# Side chain by side chain: a minibinder for a Pvc16 domain protein

The target is a Pvc16 N-terminal domain-containing protein from Pseudonocardiaceae.

Target sequence: MGHVHLALNLVSRALREVLAIGYRADPVVDALVGTKGVVFTDPGETAKDAPGCLSLWLYRVMENGHLRNIPVEEPPGSTTRRQPPLSLDLHYLLTPFTSSTENDQILLSSSMQLLHDNAIVYVQDPVAGTVDEIRVVLGRPEQAELTGIWEALHAPYRLSVTYVVRVVRIDSTRVDDTALVVDVRTIYSSLWPRSGTVPLEISDRHFAPPNGEPAVHERNRGG

Starting minibinder, 63 residues: SGIHNILRYLYDPEEARKYVDEILKEDPEAKDEIIRFLEWVKKNAGPIIAALAQELIDYVKSL

Computed backbone of the complex, before any changes:
Amino acid sequence: MGHVHLALNLVSRALREVLAIGYRADPVVDALVGTKGVVFTDPGETAKDAPGCLSLWLYRVMENGHLRNIPVEEPPGSTTRRQPPLSLDLHYLLTPFTSSTENDQILLSSSMQLLHDNAIVYVQDPVAGTVDEIRVVLGRPEQAELTGIWEALHAPYRLSVTYVVRVVRIDSTRVDDTALVVDVRTIYSSLWPRSGTVPLEISDRHFAPPNGEPAVHERNRGG
Amino acid sequence: SGIHNILRYLYDPEEARKYVDEILKEDPEAKDEIIRFLEWVKKNAGPIIAALAQELIDYVKSL
């Protein structure tokens, strides 16, 4: 319960940091985002205090229907299976807010290139102490899905793209399959079908209870 | 155990170095384990995160 909630927040922040660092490497793009950088508010609210930012809005959270991997190391006796690893599909809408249509295209293109080049991101859950792998893939929504999002926002349509982000917990103990022996990045790219089919098998993961981690820490993320 | 928490600070080099300093103050022998973890991060993540990991590896090696 709590770690899923924390993972959502940490995923969004990690994506923001990757984008922010990438923007700073290109003075043209850096000038377009100003001091606001990446914001998490929906584009309707973002428009009220724009320009100078990219809206990175988490608009849908889904449990991956293929998370029920074959149980590994099932306890003998009272139960024949372990709880499967949690895997989430997070849907983000990316909307650029600059002073012109051409600058919107520049900012969005840069953001898409950055996420393409940095598609694998790692975050740590401070409660569980585990490492989560984030795989970022450009979304392929049908036209009706995209227009439906904007209709629900009750905001004028703006140039935007969607991203699907899969969060998979990496257990620091043993991962029981050949996927982590070969190449984690290769296997995750094959799990995200390009034609819309959902992969039949997901990496096996074990939840690790939190222990020994710092209870409190200060965050200072400037981007 | 606390080594994985480096990921929370990795995006801010000043904070990442402070956190590593705190780990090493508590356990001076953790240096090699920190480097091994950061090398794993560098090898498996995209280039932005890999560069941040490398900068922190260099810092740890200088201690």

All structures and binding outcomes here are predicted by a computer model, and none is measured.

## Helix 1 and the loops at the interface

The first mutant carries N5S, in the binder's helix 1, and it comes out ahead of the starting design in the prediction. N5 forms a hydrogen bond with target Q124, while the shorter serine only grazes that residue and the binder adopts a different pose. A lost hydrogen bond does not explain a gain, so the benefit may lie in the new placement. This mutant becomes the reference, the design on which further replacements are made and against which they are judged.

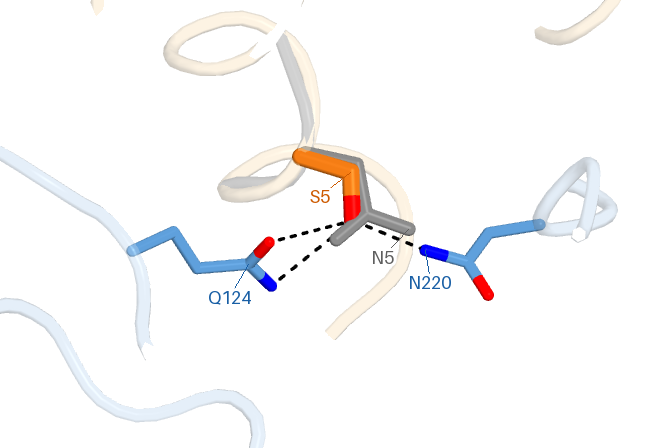
N5S near target Q124 and N220, with the old binder laid onto the new pose, the old side chain gray, the new one orange and target residues blue. In every panel, a dashed line is a polar contact in that particular model; the discussion ignores those that don't recur across predictions.

A45L, in the loop between binder helices 3 and 4, is predicted to diminish binding sharply. The alanine rests against target Y122, but with leucine the model cannot place the binder reliably. The space beside the tyrosine ring probably admits a methyl group and little more, so the reference keeps A45.

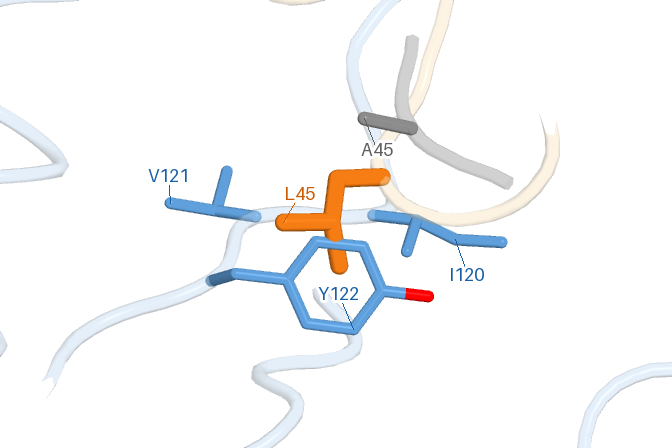
A45L laid onto the reference pose, beside target I120, V121 and Y122.

Y11L, in the loop after helix 1, falls far behind in the prediction. The binder's tyrosine lies across A14, E17 and I21 on a target helix, whereas the mutant has no dependable docking position. Leucine is hydrophobic, but it may lack the reach and flat face that an aromatic ring brings to this surface.

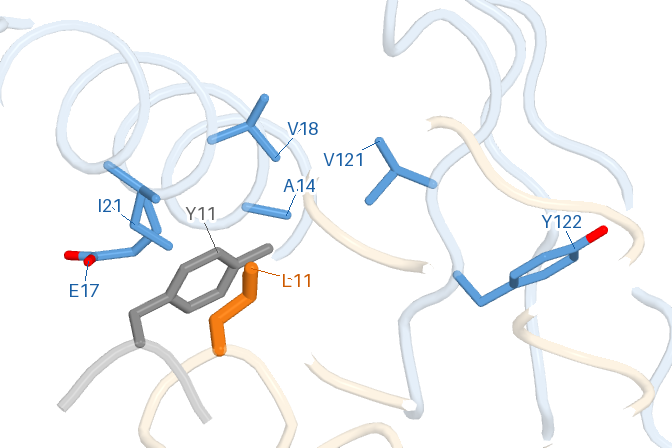
Y11L among target A14, E17, V18, I21, V121 and Y122.

## Helices 4 and 2 and their surroundings

With P47H, at the start of binder helix 4, the mutant comes out behind in the prediction. Proline sits against target D117 and N118. Histidine keeps those contacts and adds hydrogen bonds to N118, and in the shifted pose binder L7 reaches target V123. The added contacts do not account for the loss. Perhaps proline's rigidity, well suited to the first turn of a helix, is worth more than they are.

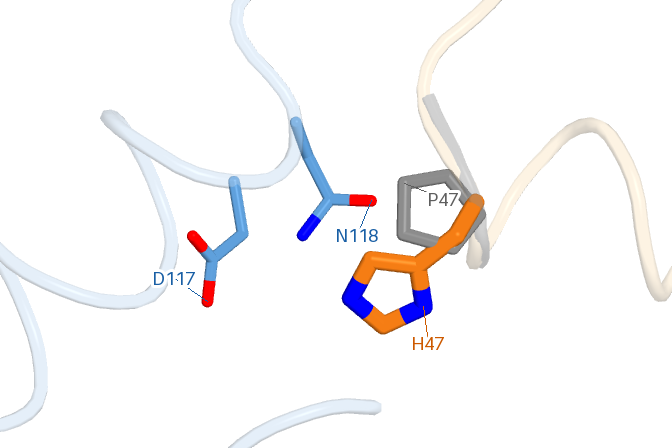
P47H beside target D117 and N118, with the old binder laid onto the new pose.

The next mutant combines D12E, in the loop before helix 2, with Y19E and E22D in that helix, and predicted binding is essentially unchanged. D12 has no lasting partner, while E12 brings its negative charge near that of target E17. The pose shifts, and the contacts of binder Y19 and E22 with target R219 disappear, including the salt bridge from E22. This suggests that R219 contributes little, although effects could be cancelling. The reference still carries only N5S.

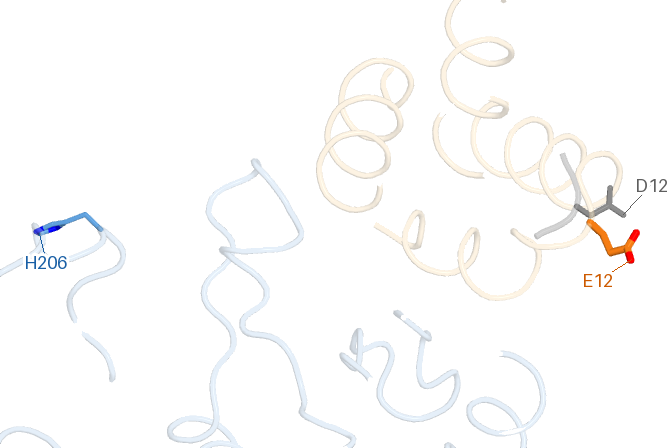
D12E, shown with target H206.

L7Q in helix 1, together with Y19H and E26F in helix 2, is predicted to diminish binding greatly. In the reference, binder L7 nestles among target Y122, Q124 and V131, binder Y19 meets target R219, and binder E26 has no regular contact. The mutant yields no trustworthy complex. A polar glutamine in the largely hydrophobic site of L7 is a plausible cause, but the three replacements cannot be separated.

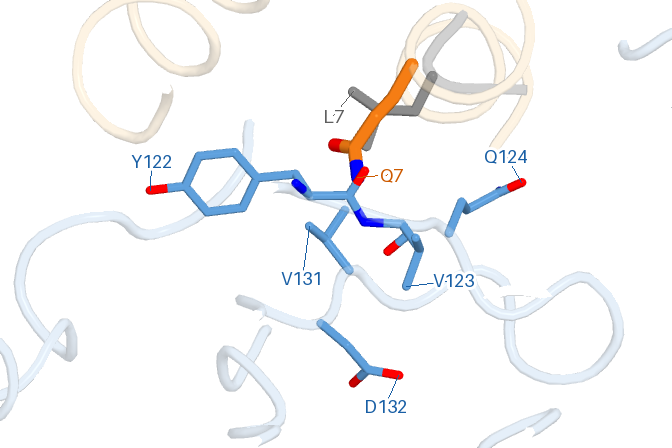
L7Q laid onto the reference pose, with target Y122, V123, Q124 and V131.

## Facing the target's strand and helix

R8L in helix 1, W40F in helix 3 and I48S in helix 4 together leave the mutant far behind in the prediction. Beforehand, binder R8 touches target P126, and binder W40 leans on target Y122 and I170. Binder I48 fits against target V18, I21 and N118, with a backbone hydrogen bond to N118. Afterwards the binder's placement is uncertain. Serine gives up most of isoleucine's nonpolar surface and phenylalanine is smaller than tryptophan, so lost packing at either site could be responsible.

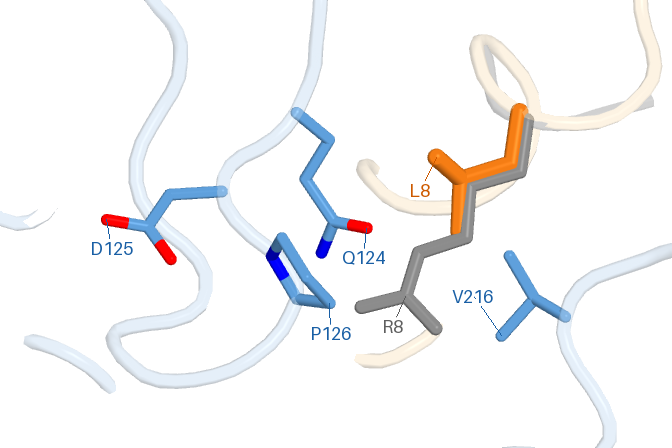
R8L superimposed on the reference pose, near target Q124, D125 and P126.

The single replacement N44P, at the end of helix 3, is predicted to diminish binding. Both side chains contact target Y122, but the binder moves. Its W40 gains target V175 and its V41 gains Y122, while its L7 leaves target Q124 and its A45 leaves Y122. The backbone hydrogen bond between binder G46 and target I120 also goes. Proline restricts the backbone and has no amide hydrogen, so it may distort the helix end and draw the following loop off the target's strand.

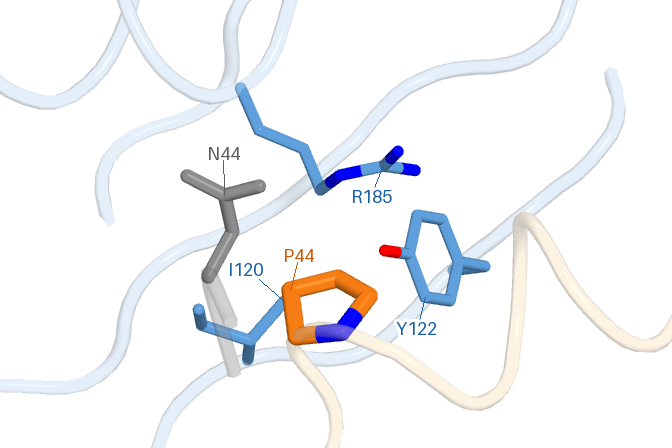
N44P with target I120, Y122 and R185.

A mutant with R8V in helix 1, E22D in helix 2 and I49Y in helix 4 comes out far behind in the prediction. The original residues contact target P126, target R219, and target V18 and V121, respectively, and no convincing complex emerges once they are replaced. E22D was part of an earlier neutral combination, which turns suspicion toward the other two. Tyrosine may be too bulky for the space by the target's valines, and valine is a relatively poor helix former for binder position 8.

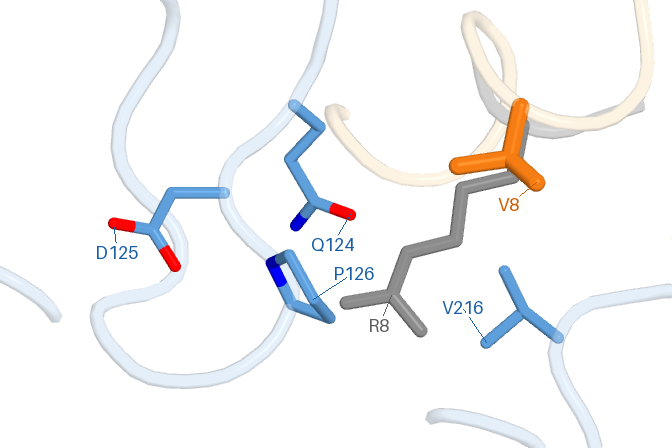
R8V laid onto the reference pose, near target Q124, D125 and P126.

Combining R8N, E26Q and I48L, in helices 1, 2 and 4, is predicted to diminish binding substantially. Binder N8 trades target P126 for Q124, hydrogen bonding to its backbone, and binder position 26 remains out of contact. Binder L48 retains target I21 and N118 but loses V18, while a shift in pose brings binder H4 against target V175. Leucine and isoleucine have the same size but branch differently, so shape may matter near V18. Asparagine could also destabilize helix 1, and this mutant does not distinguish the two explanations.

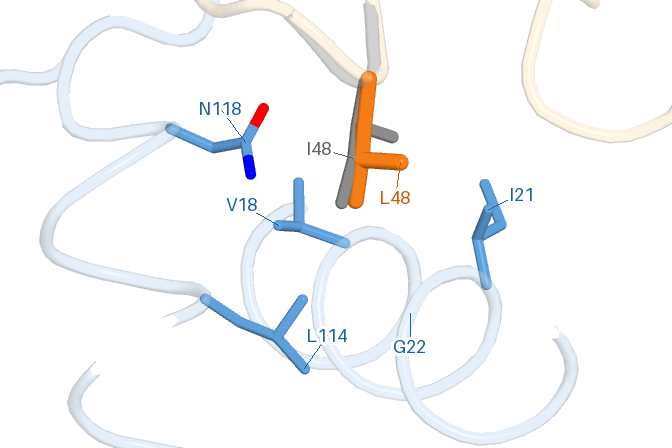
I48L among target V18, I21, G22, L114 and N118, with the old binder laid onto the new pose.

R8Q in helix 1, Y11F in the following loop and V41I in helix 3 are together predicted to boost binding. The binder takes a different pose, in which Q8 hydrogen bonds to target Q124 in place of arginine's contact with P126. Binder F11 keeps target A14, E17 and I21 and adds V18. Binder I41 reaches target Y122, which the shorter valine did not consistently touch.

Each change makes chemical sense: glutamine's amide can pair with another amide, a ring without a hydroxyl suits a mostly nonpolar patch, and an extra carbon extends the packing. None can be credited alone. All three join N5S in the new reference.

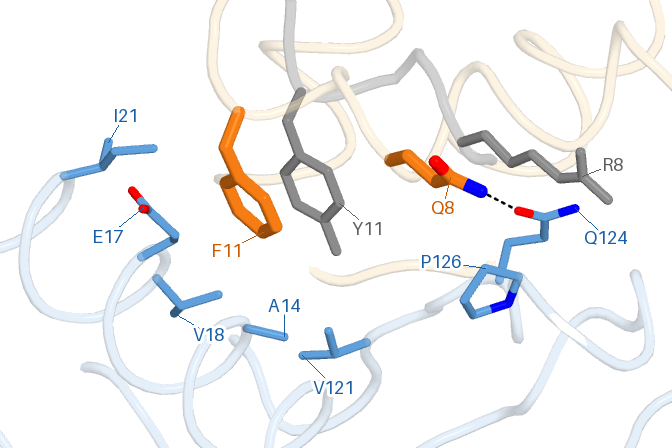
Y11F and R8Q with target A14, E17, V18, I21, Q124 and P126.

## Around target Y122 and the binder's own packing

The mutant with L10I and A45S, both in loops, and K in place of A at position 51 of helix 4 (A51K) comes out ahead in the prediction. Binder positions 10 and 51 have no persistent target contact before or after. Where A45 pressed on target Y122, serine only brushes I120 and Y122, and the pose shifts. These contacts offer no clear reason for the gain, though serine's small size fits the idea that room is limited here. The three replacements are carried into the reference.

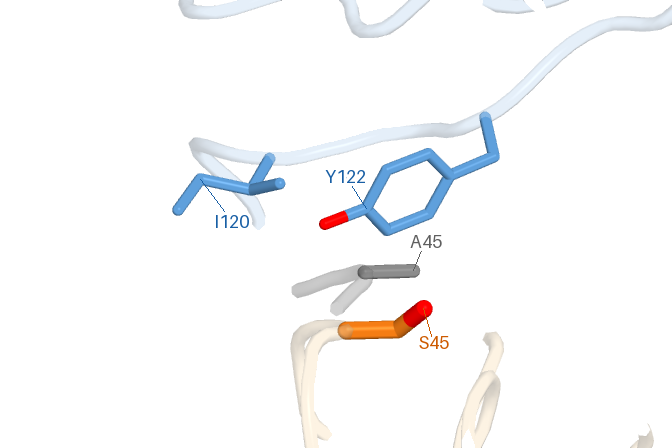
A45S beside target I120 and Y122.

H4Q and S5T in helix 1, with F37L in helix 3, put the mutant far behind in the prediction. Binder H4 lies against target Q124 and V131, whereas glutamine merely skims them and G129. Binder S5 by now hydrogen bonds to Q124, and threonine keeps that bond and adds a backbone one. As the pose shifts, however, binder L7 loses target Y122 and Q124, so the extra bond seems poor compensation for looser packing. Neither residue at binder position 37 engages the target, and any effect there probably acts through the binder's fold.

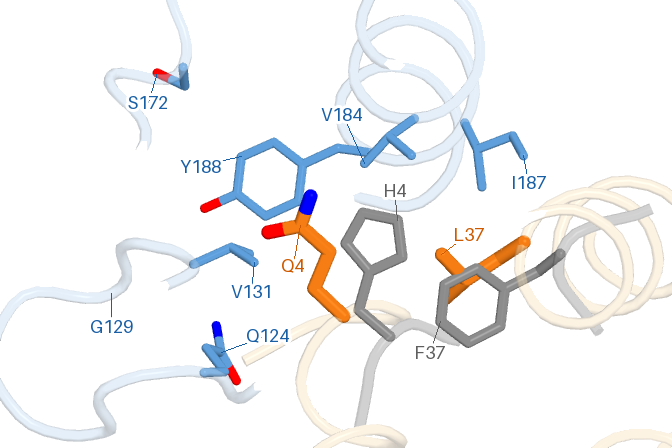
H4Q and F37L, with target residues including Q124, G129, V131 and S172.

Q8M in helix 1, F37N in helix 3 and S45I in the adjoining loop are predicted to diminish binding severely. In the reference, binder Q8 hydrogen bonds to target Q124 and binder S45 sits lightly by target I120 and Y122. The mutant finds no reliable position. Methionine cannot reproduce the amide's bond, and asparagine may weaken the binder's internal packing. Isoleucine at position 45 recalls A45L, again suggesting crowding without isolating it.

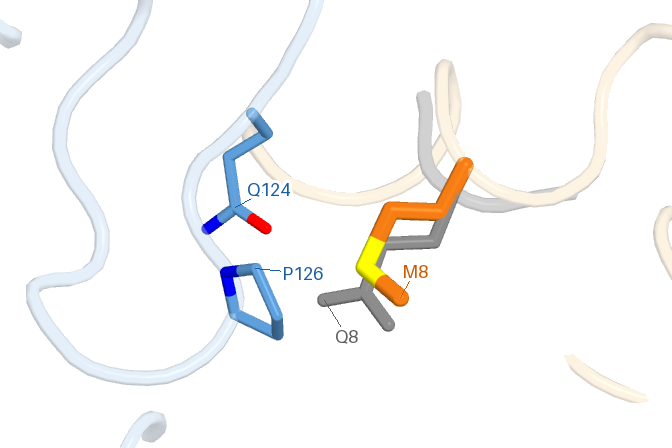
Q8M laid onto the reference pose, beside target Q124 and P126.

With F11L in the loop after helix 1, plus F37Y and W40F in helix 3, the mutant lands far behind in the prediction. Binder F11 covers target A14, E17, V18 and I21, binder W40 meets target Y122, and F37 has no stable target partner. After the replacements, the model cannot settle on a complex. Leucine at position 11 was already costly alone, so losing the ring may be explanation enough. The separate effects of F37Y and W40F remain unknown.

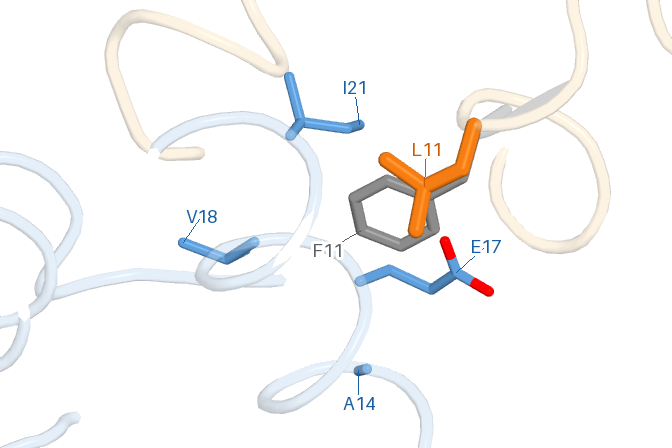
F11L laid onto the reference pose, facing target A14, E17, V18 and I21.

## The interface as a whole

The best design carries N5S, R8Q, L10I, Y11F, V41I, A45S and A51K. It comes out far ahead of the starting design in the prediction, and its interface is modelled with confidence.

Its sequence: SGIHSILQYIFDPEEARKYVDEILKEDPEAKDEIIRFLEWIKKNSGPIIAKLAQELIDYVKSL

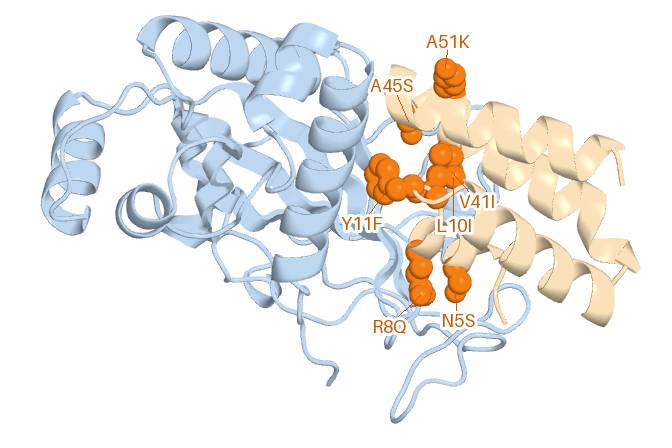
The whole final complex, with the target pale blue, the binder pale orange and the side chains that differ from the start as orange spheres.

The predictions favor a binder that covers two neighboring, largely hydrophobic surfaces. For the target helix bearing A14, V18 and I21, they favor an aromatic ring at binder position 11, phenylalanine in the best design, and isoleucine at 48. Nearby, binder P47 meets target D117 and N118, and binder I49 meets target V121. On the target's strands, Y122 is surrounded by binder L7, W40, I41 and N44, while binder H4 and L7 cover V131. Neutral polar side chains at binder positions 5 and 8 supply hydrogen bonds to target Q124.

Single replacements argue most clearly against leucine at binder position 11, bulk at 45, proline at 44 and histidine at 47. Combined replacements suggest, less firmly, avoiding a polar residue at 7, a large ring at 49 and changes to F37, W40 or I48. Contact with target R219 appears dispensable, and the predictions generally favor keeping close-fitting nonpolar packing over adding hydrogen bonds at its expense.